# Helices against a β-sheet: a minibinder for a fungal cupin

A β-sheet with exposed aromatic rings poses a mixed chemical problem. A partner has to cover flat, nonpolar surfaces while accommodating the charges and backbone groups between them, which are costly to strip of water. The target here was a Cupin 2 conserved barrel domain-containing protein from Dikarya, and its partner was an 87-residue helical minibinder. All the structures and outcomes described were predicted by computation, and none was measured.

Target sequence: MSRKEAEEQVSSWGFQHVFTWSDRANAHYPPHAHAGLTTHLILSGELTITYPDDANPSKETFGPGSRLDVDAKRRHEVFVGSAGCTYVIGE

Starting binder: QELEYKRLINRFVRVLLRILKSGESVFAFNFEYAAKAELSEEELREQFEAIYEFVEKSGSEKQIKELKRIAEEIINFVRKHGPVVVN

The two are predicted to dock like this:
């Protein structure tokens, strides 16, 4: 799936702002939250997410072709895989 | 040094959010974290090019020019002082 095709797909899901982002290997986003629902469609590499406010937090890893949604105002932490990660964000 | 760099990053993000017509954006958040993680001049240019592509349809010519001017100030800062880590 091309970048353009992936961006069109995320737009078709109803997100107003759609963009492609690439992170370095092992990039880290400490716990944070956003005001609205966000989606992440993985094109290459992996993202691992955890929700520190859950009673029993666990890590989930998402690879190419996967859609990762984060609910509005849900605090989450993200770890980028050892090969980096390129993904389309809808917000 | 760190303080001046932080001020440049904050100015860039403020202009970016104005172009996006939003009080927040995941894109601006991602950039802000990346820029504070000791990026080289080359890595910063890659990030800025992605940002320009993202906003080219949303911002006025004047807004995009201002964004690029601040980006060059950031590049020049890193060129002069080396990559910066901001806490």
């Amino acid at each position: 799936m091309s970048r353009k095709e992936a961006e069109e797909q995320v737009s078709s899901w109803g997100f107003q702002h759609v963009f492609t982002w690439s992170d370095r290997a092992n990039a880290h986003y400490p716990p944070h939250a956003h005001a609205g629902l966000t989606t992440h469609l993985i094109l290459s590499g992996e993202l691992t997410i955890t929700y520190p406010d859950d009673a029993n937090p666990s890590k989930e890893t998402f690879g190419p072709g996967s859609r990762l949604d984060v609910d509005a105002k849900r605090r989450h932490e993200v770890f980028v895989g050892s090969a980096g990660c390129t993904y389309v964000i809808g917000e | 040094q760190e303080l001046e760099y932080k001020r440049l990053i904050n100015r860039f993000v403020r202009v970016l959010l104005r172009i996006l017509k939003s009080g927040e954006s995941v894109f601006a958040f991602n950039f802000e974290y990346a820029a504070k993680a000791e990026l080289s001049e080359e890595e910063l240019r890659e990030q800025f090019e992605a940002i320009y592509e993202f906003v080219e349809k949303s911002g006025s010519e004047k807004q995009i020019k201002e964004l690029k001017r601040i980006a060059e100030e950031i590049i020049n800062f890193v060129r002069k002082h080396g990559p910066v880590v901001v806490n």

In the starting model, V26, F27, F29, N30 and Y33 of the binder's second helix lay across a target surface that included F19, W21, Y29 and H34. The preceding loop reached target A35 and E91, while the third helix met R3, H17, F19, W21 and R24. Each candidate carried substitutions in the binder and was compared with the template, the best design up to that point.

## The loop and the third helix

The candidate E24M/E38I was expected to be a weaker binder than the starting template. Both positions lay in loops, where E24 had rested against target H34 and A35 and hydrogen-bonded to the A35 backbone, and E38 had grazed R24. With both carboxylates replaced by nonpolar groups, the binder could not be placed reliably, and neither substitution could be blamed alone.

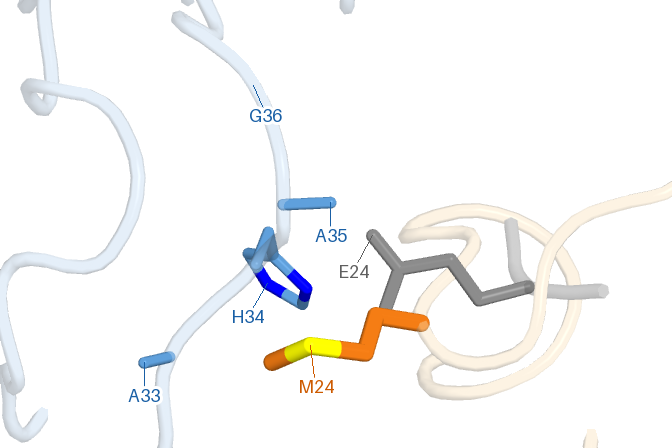
E24M beside target H34, A35 and G36, with the old side chain in gray, the new one in orange and target residues in blue. In every panel, a dashed line is a polar contact in that particular model; the text counts only contacts that most of the models share.

F54I, in the third helix, left expected binding about the same. Phenylalanine had covered target H17 and F19, whereas isoleucine reached only F19. Elsewhere, binder V26 exchanged target F19 for T38, binder N30 gained a hydrogen bond to Y87, and binder F31 met W21. A ring at position 54 seemed dispensable, but the template was kept.

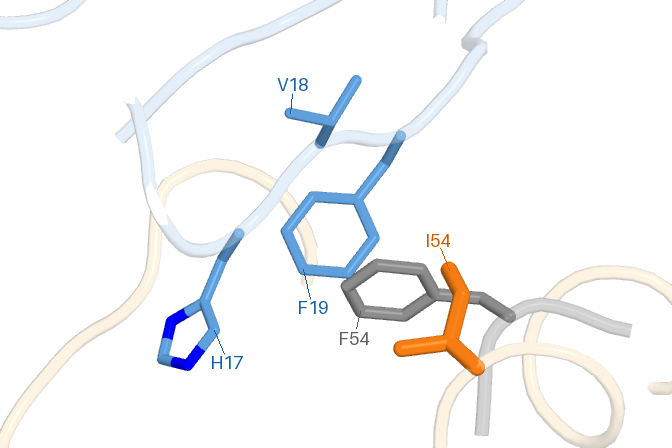
F54I with target H17, V18 and F19.

With Q47E, in the same helix, the design was expected to be a far weaker binder. Glutamine had lain against target W21, and the glutamate variant had no dependable docking geometry. Since the two side chains are nearly the same shape, the likely cause was the cost of desolvating a negative charge beside the indole ring.

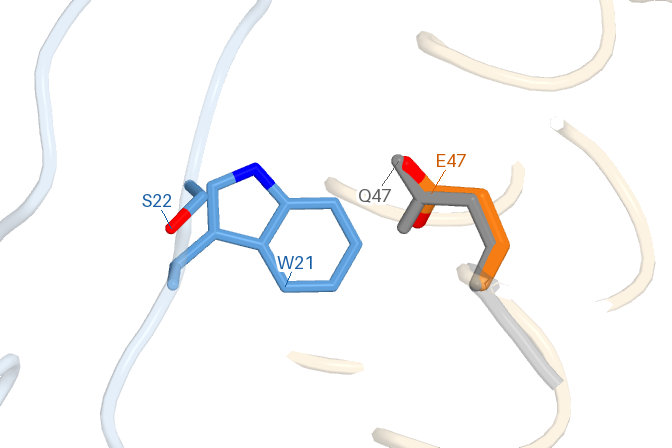
Q47E near target W21 and S22, with the variant superimposed on the template's pose.

Reversing a loop charge with E24K gave a candidate expected to be a weaker binder. No trustworthy arrangement emerged to replace the glutamate's contacts with target H34 and A35. A long cationic side chain may have been unwelcome beside the histidine, although there were no contacts to confirm this.

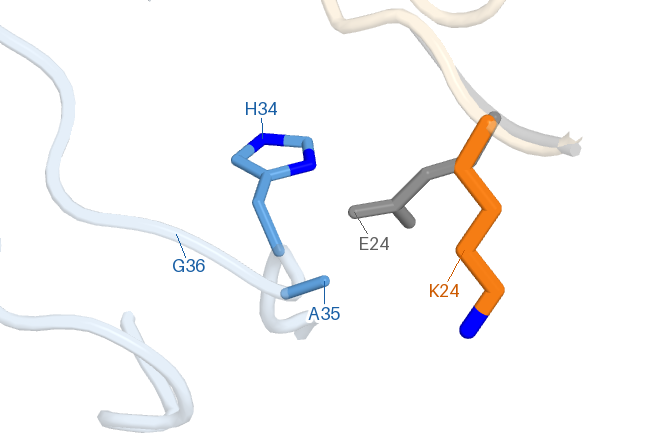
E24K alongside target H34, A35 and G36.

## Around the target's tryptophan

N30Y, in the second helix, was expected to make a weaker binder. The small asparagine amide had fitted against target W21 and Y29. A phenol ring plausibly needed more room than these neighbours allowed, but the modelled complex was too uncertain to show it.

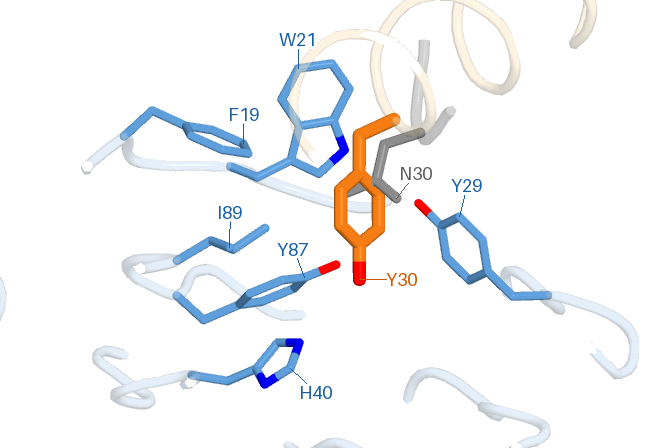
N30Y among target F19, W21, Y29, Y87 and I89.

The third-helix substitution A50Q was expected to yield a stronger binder, and this candidate became the template. Alanine had made no lasting contact, whereas glutamine reached target W21 and hydrogen-bonded to the S22 backbone. An amide is well suited to pairing with an exposed strand, and this apparently outweighed the contacts lost between binder V26 and target F19 and between binder Q47 and target W21.

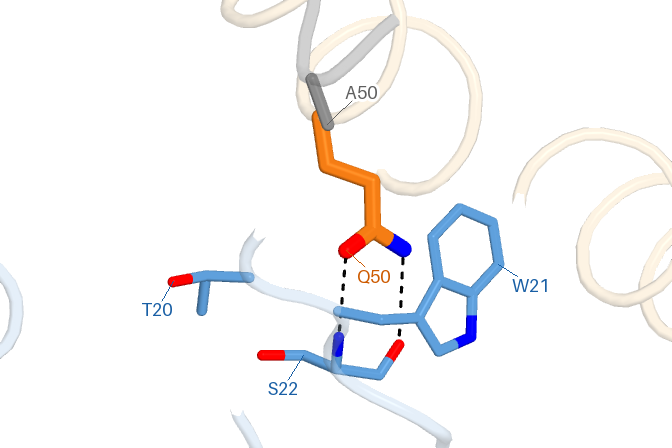
A50Q next to target T20, W21 and S22.

## The borders of the aromatic patch

Shortening the loop's acidic side chain with E24D made no appreciable difference to expected binding. Aspartate preserved the glutamate's hydrogen bond to the target A35 backbone and also packed against and hydrogen-bonded to H34, while binder Q47 returned to W21. The added contacts brought no evident advantage, and E24 stayed.

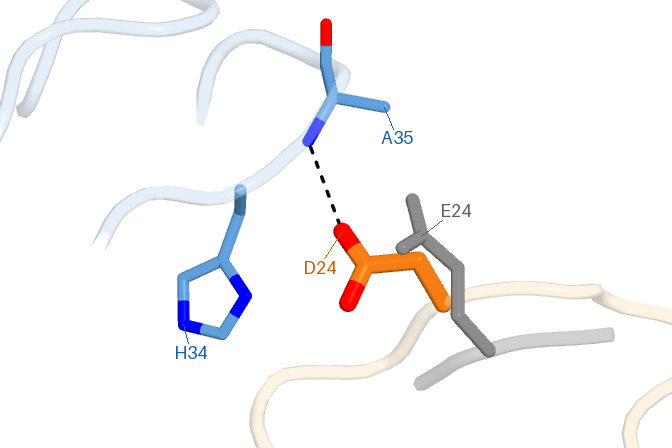
E24D with target H34 and A35.

A34Q/F54H altered the second and third helices together. The result was expected to be a stronger binder, and both substitutions entered the template. Where alanine had lacked a steady partner, Q34 lay against target Y29 and hydrogen-bonded to R24 and the H28 backbone. H54 touched target F19 as the phenylalanine had. Binder Q47 regained W21, and binder E43 lost its salt bridge to R24. The new polar contacts offered a plausible explanation, but the pairing left the credit undivided.

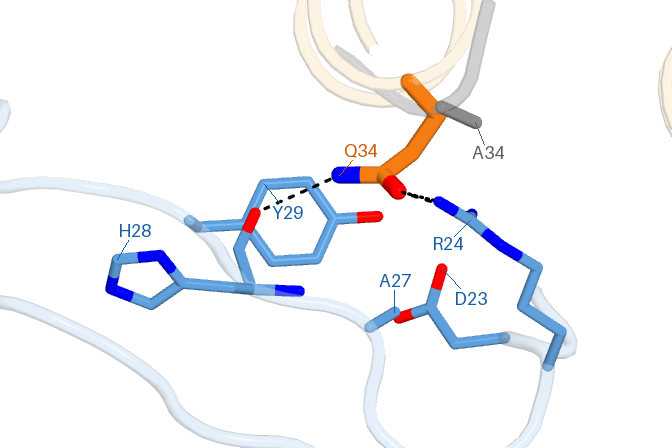
A34Q facing target R24, A27, H28 and Y29.

## The face of the second helix

The candidate F27M/N30H was expected to bind about as well as the template and was not carried forward. Methionine kept the phenylalanine's contact with target F19 but not with W21. Histidine retained the asparagine's packing on W21 and Y29, extended it to Y87, and hydrogen-bonded to both target tyrosines. Binder I51 and E53 also settled against target W21 and R3, respectively. The substitutions might each have been neutral, or their effects might have cancelled.

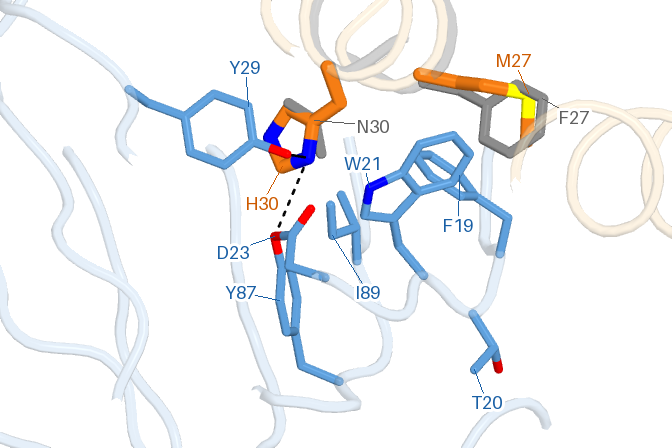
F27M/N30H against target F19, W21, Y29 and Y87.

A much weaker binder was expected from Q34W. The indole spread over target W21, D23, R24 and A27 and formed hydrogen bonds to D23 and Y29. However, the glutamine's bonds to R24 and the H28 backbone disappeared, as did the contact of binder L39 with R24. Broader coverage apparently could not replace a slender amide matched to this polar rim.

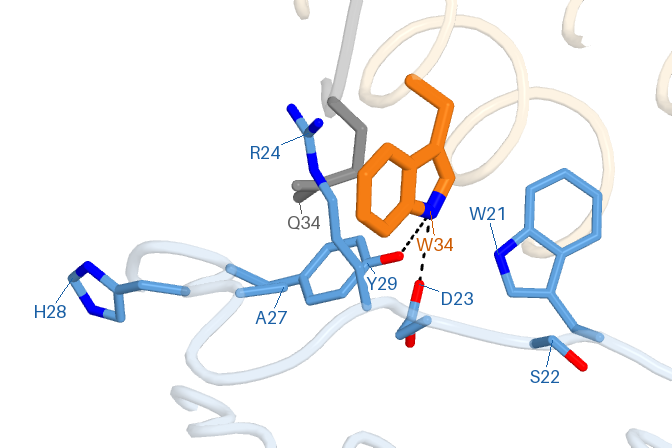
Q34W amid target W21, D23, R24, A27 and Y29.

Y33T was expected to produce a far stronger binder and was adopted into the template. Tyrosine had leaned on target Y29 and P30, while threonine touched only Y29. Binder L20 now reached target F19, binder V26 reached T38, and binder N30 hydrogen-bonded to Y87, although Q34 lost its bond to target R24. Removing a bulky ring may have let the whole helix seat better, since the local contacts alone did not explain so large a gain.

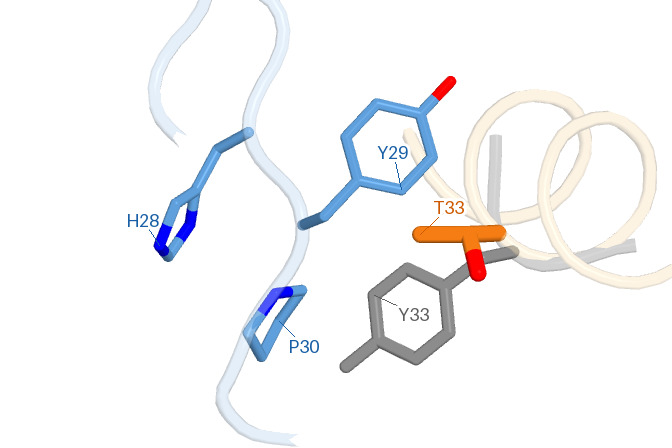
Y33T beside target H28, Y29 and P30.

## The loop and the flank of the second helix

With E24T, predicted binding was essentially unchanged, and the template stood. Threonine gave up the glutamate's packing and backbone hydrogen bond at target A35 without finding a stable replacement. Binder Q34 regained its bond to target R24, while binder V26 left T38 and binder E43 lost its salt bridge. Neither the negative charge nor the A35 bond therefore appeared essential in this template.

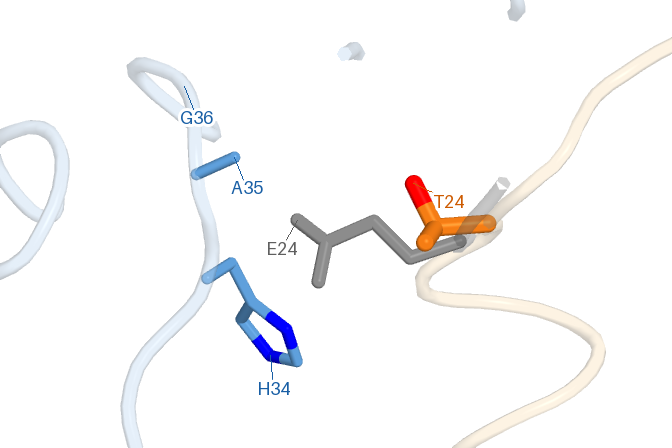
E24T near target H34, A35 and G36.

The second-helix candidate F31V was expected to be a weaker binder. Valine still touched target W21, and binder Q34 recovered its bond to R24. However, binder L20 left F19, and target R24 lost both its bond to the binder's A37 backbone and its salt bridge with E43. These scattered changes suggested that the phenyl ring helped hold the binder's own helices in position.

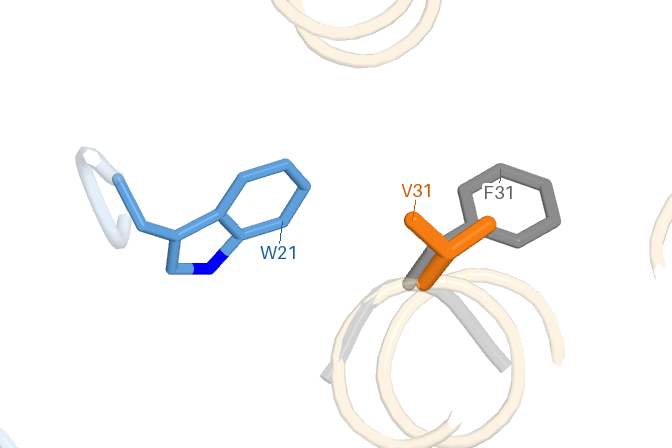
F31V and target W21.

F27M, this time on its own, was expected to give a stronger binder and joined the template. Methionine covered target F19 and W21, as phenylalanine had. Binder I51 gained W21, binder V26 moved from T38 to F19, and binder L20 moved from F19 to H17, while N30 lost its bond to target Y87. A flexible thioether may have conformed to the rings better than a rigid phenyl group. The result hinted that N30H had earlier masked a benefit, though the templates differed.

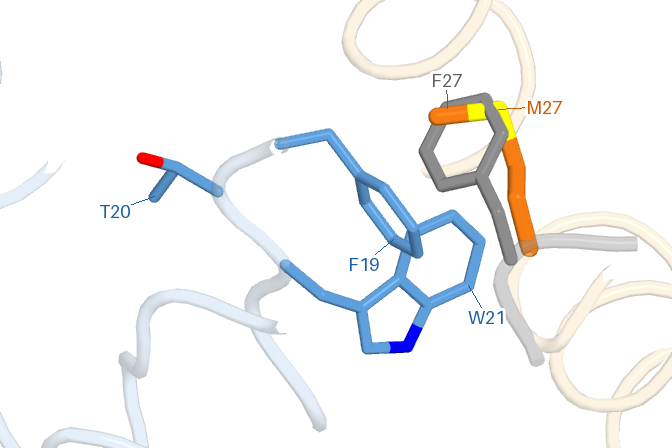
F27M across target F19, T20 and W21.

For F31W/Q34M, the expectation was a weaker binder. Tryptophan packed against target W21, which F31 only brushed in this template. Methionine touched target A27 and Y29 but did not reproduce the glutamine's hydrogen bonds to R24 and H28, and binder S25 lost its bond to E91. The missing polar contacts were a reasonable suspect, but the larger ring could also have contributed.

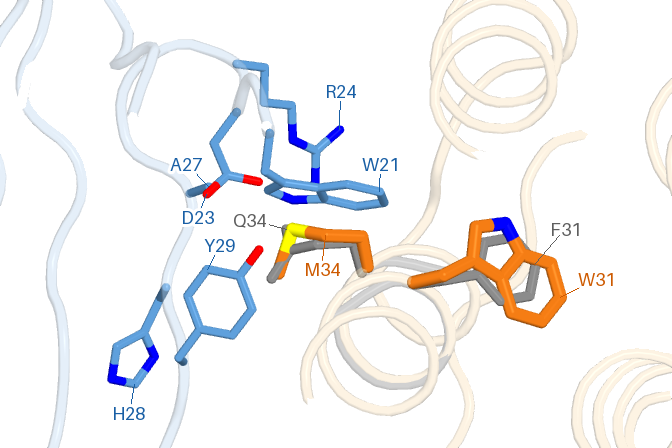
F31W/Q34M with target W21, R24, A27, H28 and Y29.

N30F was expected to be a weaker binder than the template. Phenylalanine added target F19, Y87 and I89 to the asparagine's partners, W21 and Y29, and binder Q50 gained packing on S22. Meanwhile, binder L20 parted from H17 and binder S25 from E91. Taken with N30Y, this suggested that a six-membered ring here won local contact at the expense of the overall fit.

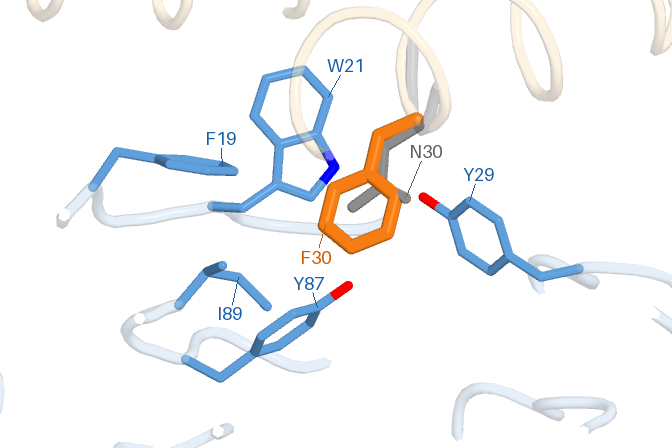
N30F surrounded by target F19, W21, Y29, Y87 and I89.

The candidate carrying F31D was expected to be a far weaker binder. The phenylalanine had made only glancing contact with target W21, yet the aspartate variant could not be docked with any certainty. As with F31V, a structural role for the ring seemed likely, with the added penalty of a charge in nonpolar surroundings and a residue poorly suited to helices.

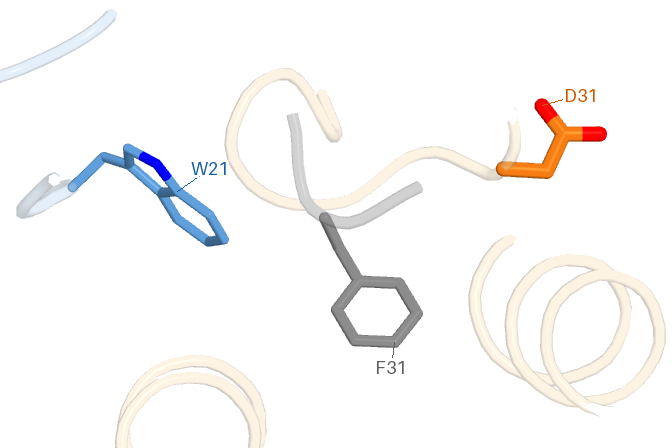
F31D by target W21, with the variant overlaid on the template's pose.

S25V, in the loop before the second helix, was expected to make a much weaker binder. Serine had hydrogen-bonded to target E91, whereas valine lay against F19 and W21 with the binder in a different orientation. The pairing of hydroxyl and carboxylate probably helped fix the register of the interface, which a nonpolar side chain could not do.

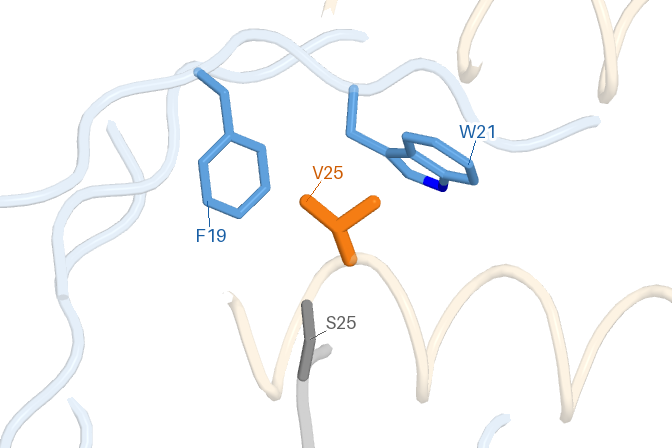
S25V with target F19 and W21, with the previous binder superimposed on the new pose.

## The assembled interface

The best design was the template carrying F27M/Y33T/A34Q/A50Q/F54H. It was expected to be a far stronger binder than the starting design, and its interface was modelled with confidence. In that model, binder H54 packed against target H17 and F19 and also hydrogen-bonded to H17.

Final binder: QELEYKRLINRFVRVLLRILKSGESVMAFNFETQAKAELSEEELREQFEQIYEHVEKSGSEKQIKELKRIAEEIINFVRKHGPVVVN

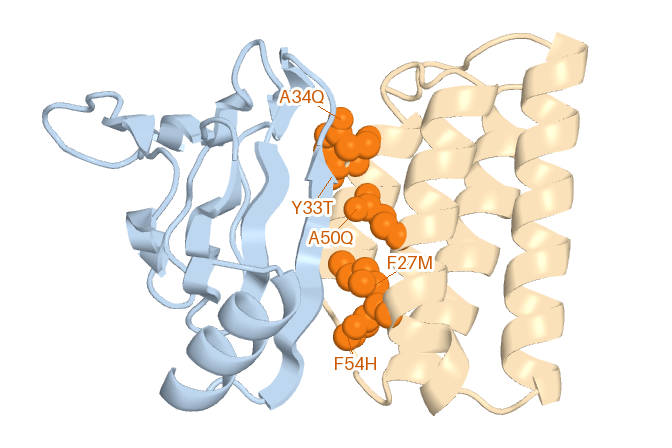
The whole final complex, with the target in pale blue, the binder in pale orange and side chains that differ from the start as orange spheres.

The predictions favored a nonpolar centre of moderate bulk, bordered by well-placed polar groups. Binder V26, M27 and F29 together covered target F19, W21, Y29, H32, H34 and I89, with flexible methionine preferred to phenylalanine at 27. Compact side chains suited binder positions 30 and 33 beside target Y29, and phenylalanine suited 31, probably as internal support. Around this centre, the models favored a hydroxyl at binder position 25 for target E91, a neutral amide at 47 beside W21, and glutamines at 34 and 50 that could reach the target backbone at H28 and S22. Binder E43 and E53 supplied salt bridges to target R24 and R3, although neither was varied.

Binder position 54 was more permissive, and position 24 accepted glutamate, aspartate or threonine but fared worse with lysine. The predictions argued against acids at 31 and 47, valine at 25 or 31, phenylalanine or tyrosine at 30, and tryptophan at 34. On this ring-rich surface, they rewarded side chains that fitted the available space and met its polar groups more than those that simply touched more of the target.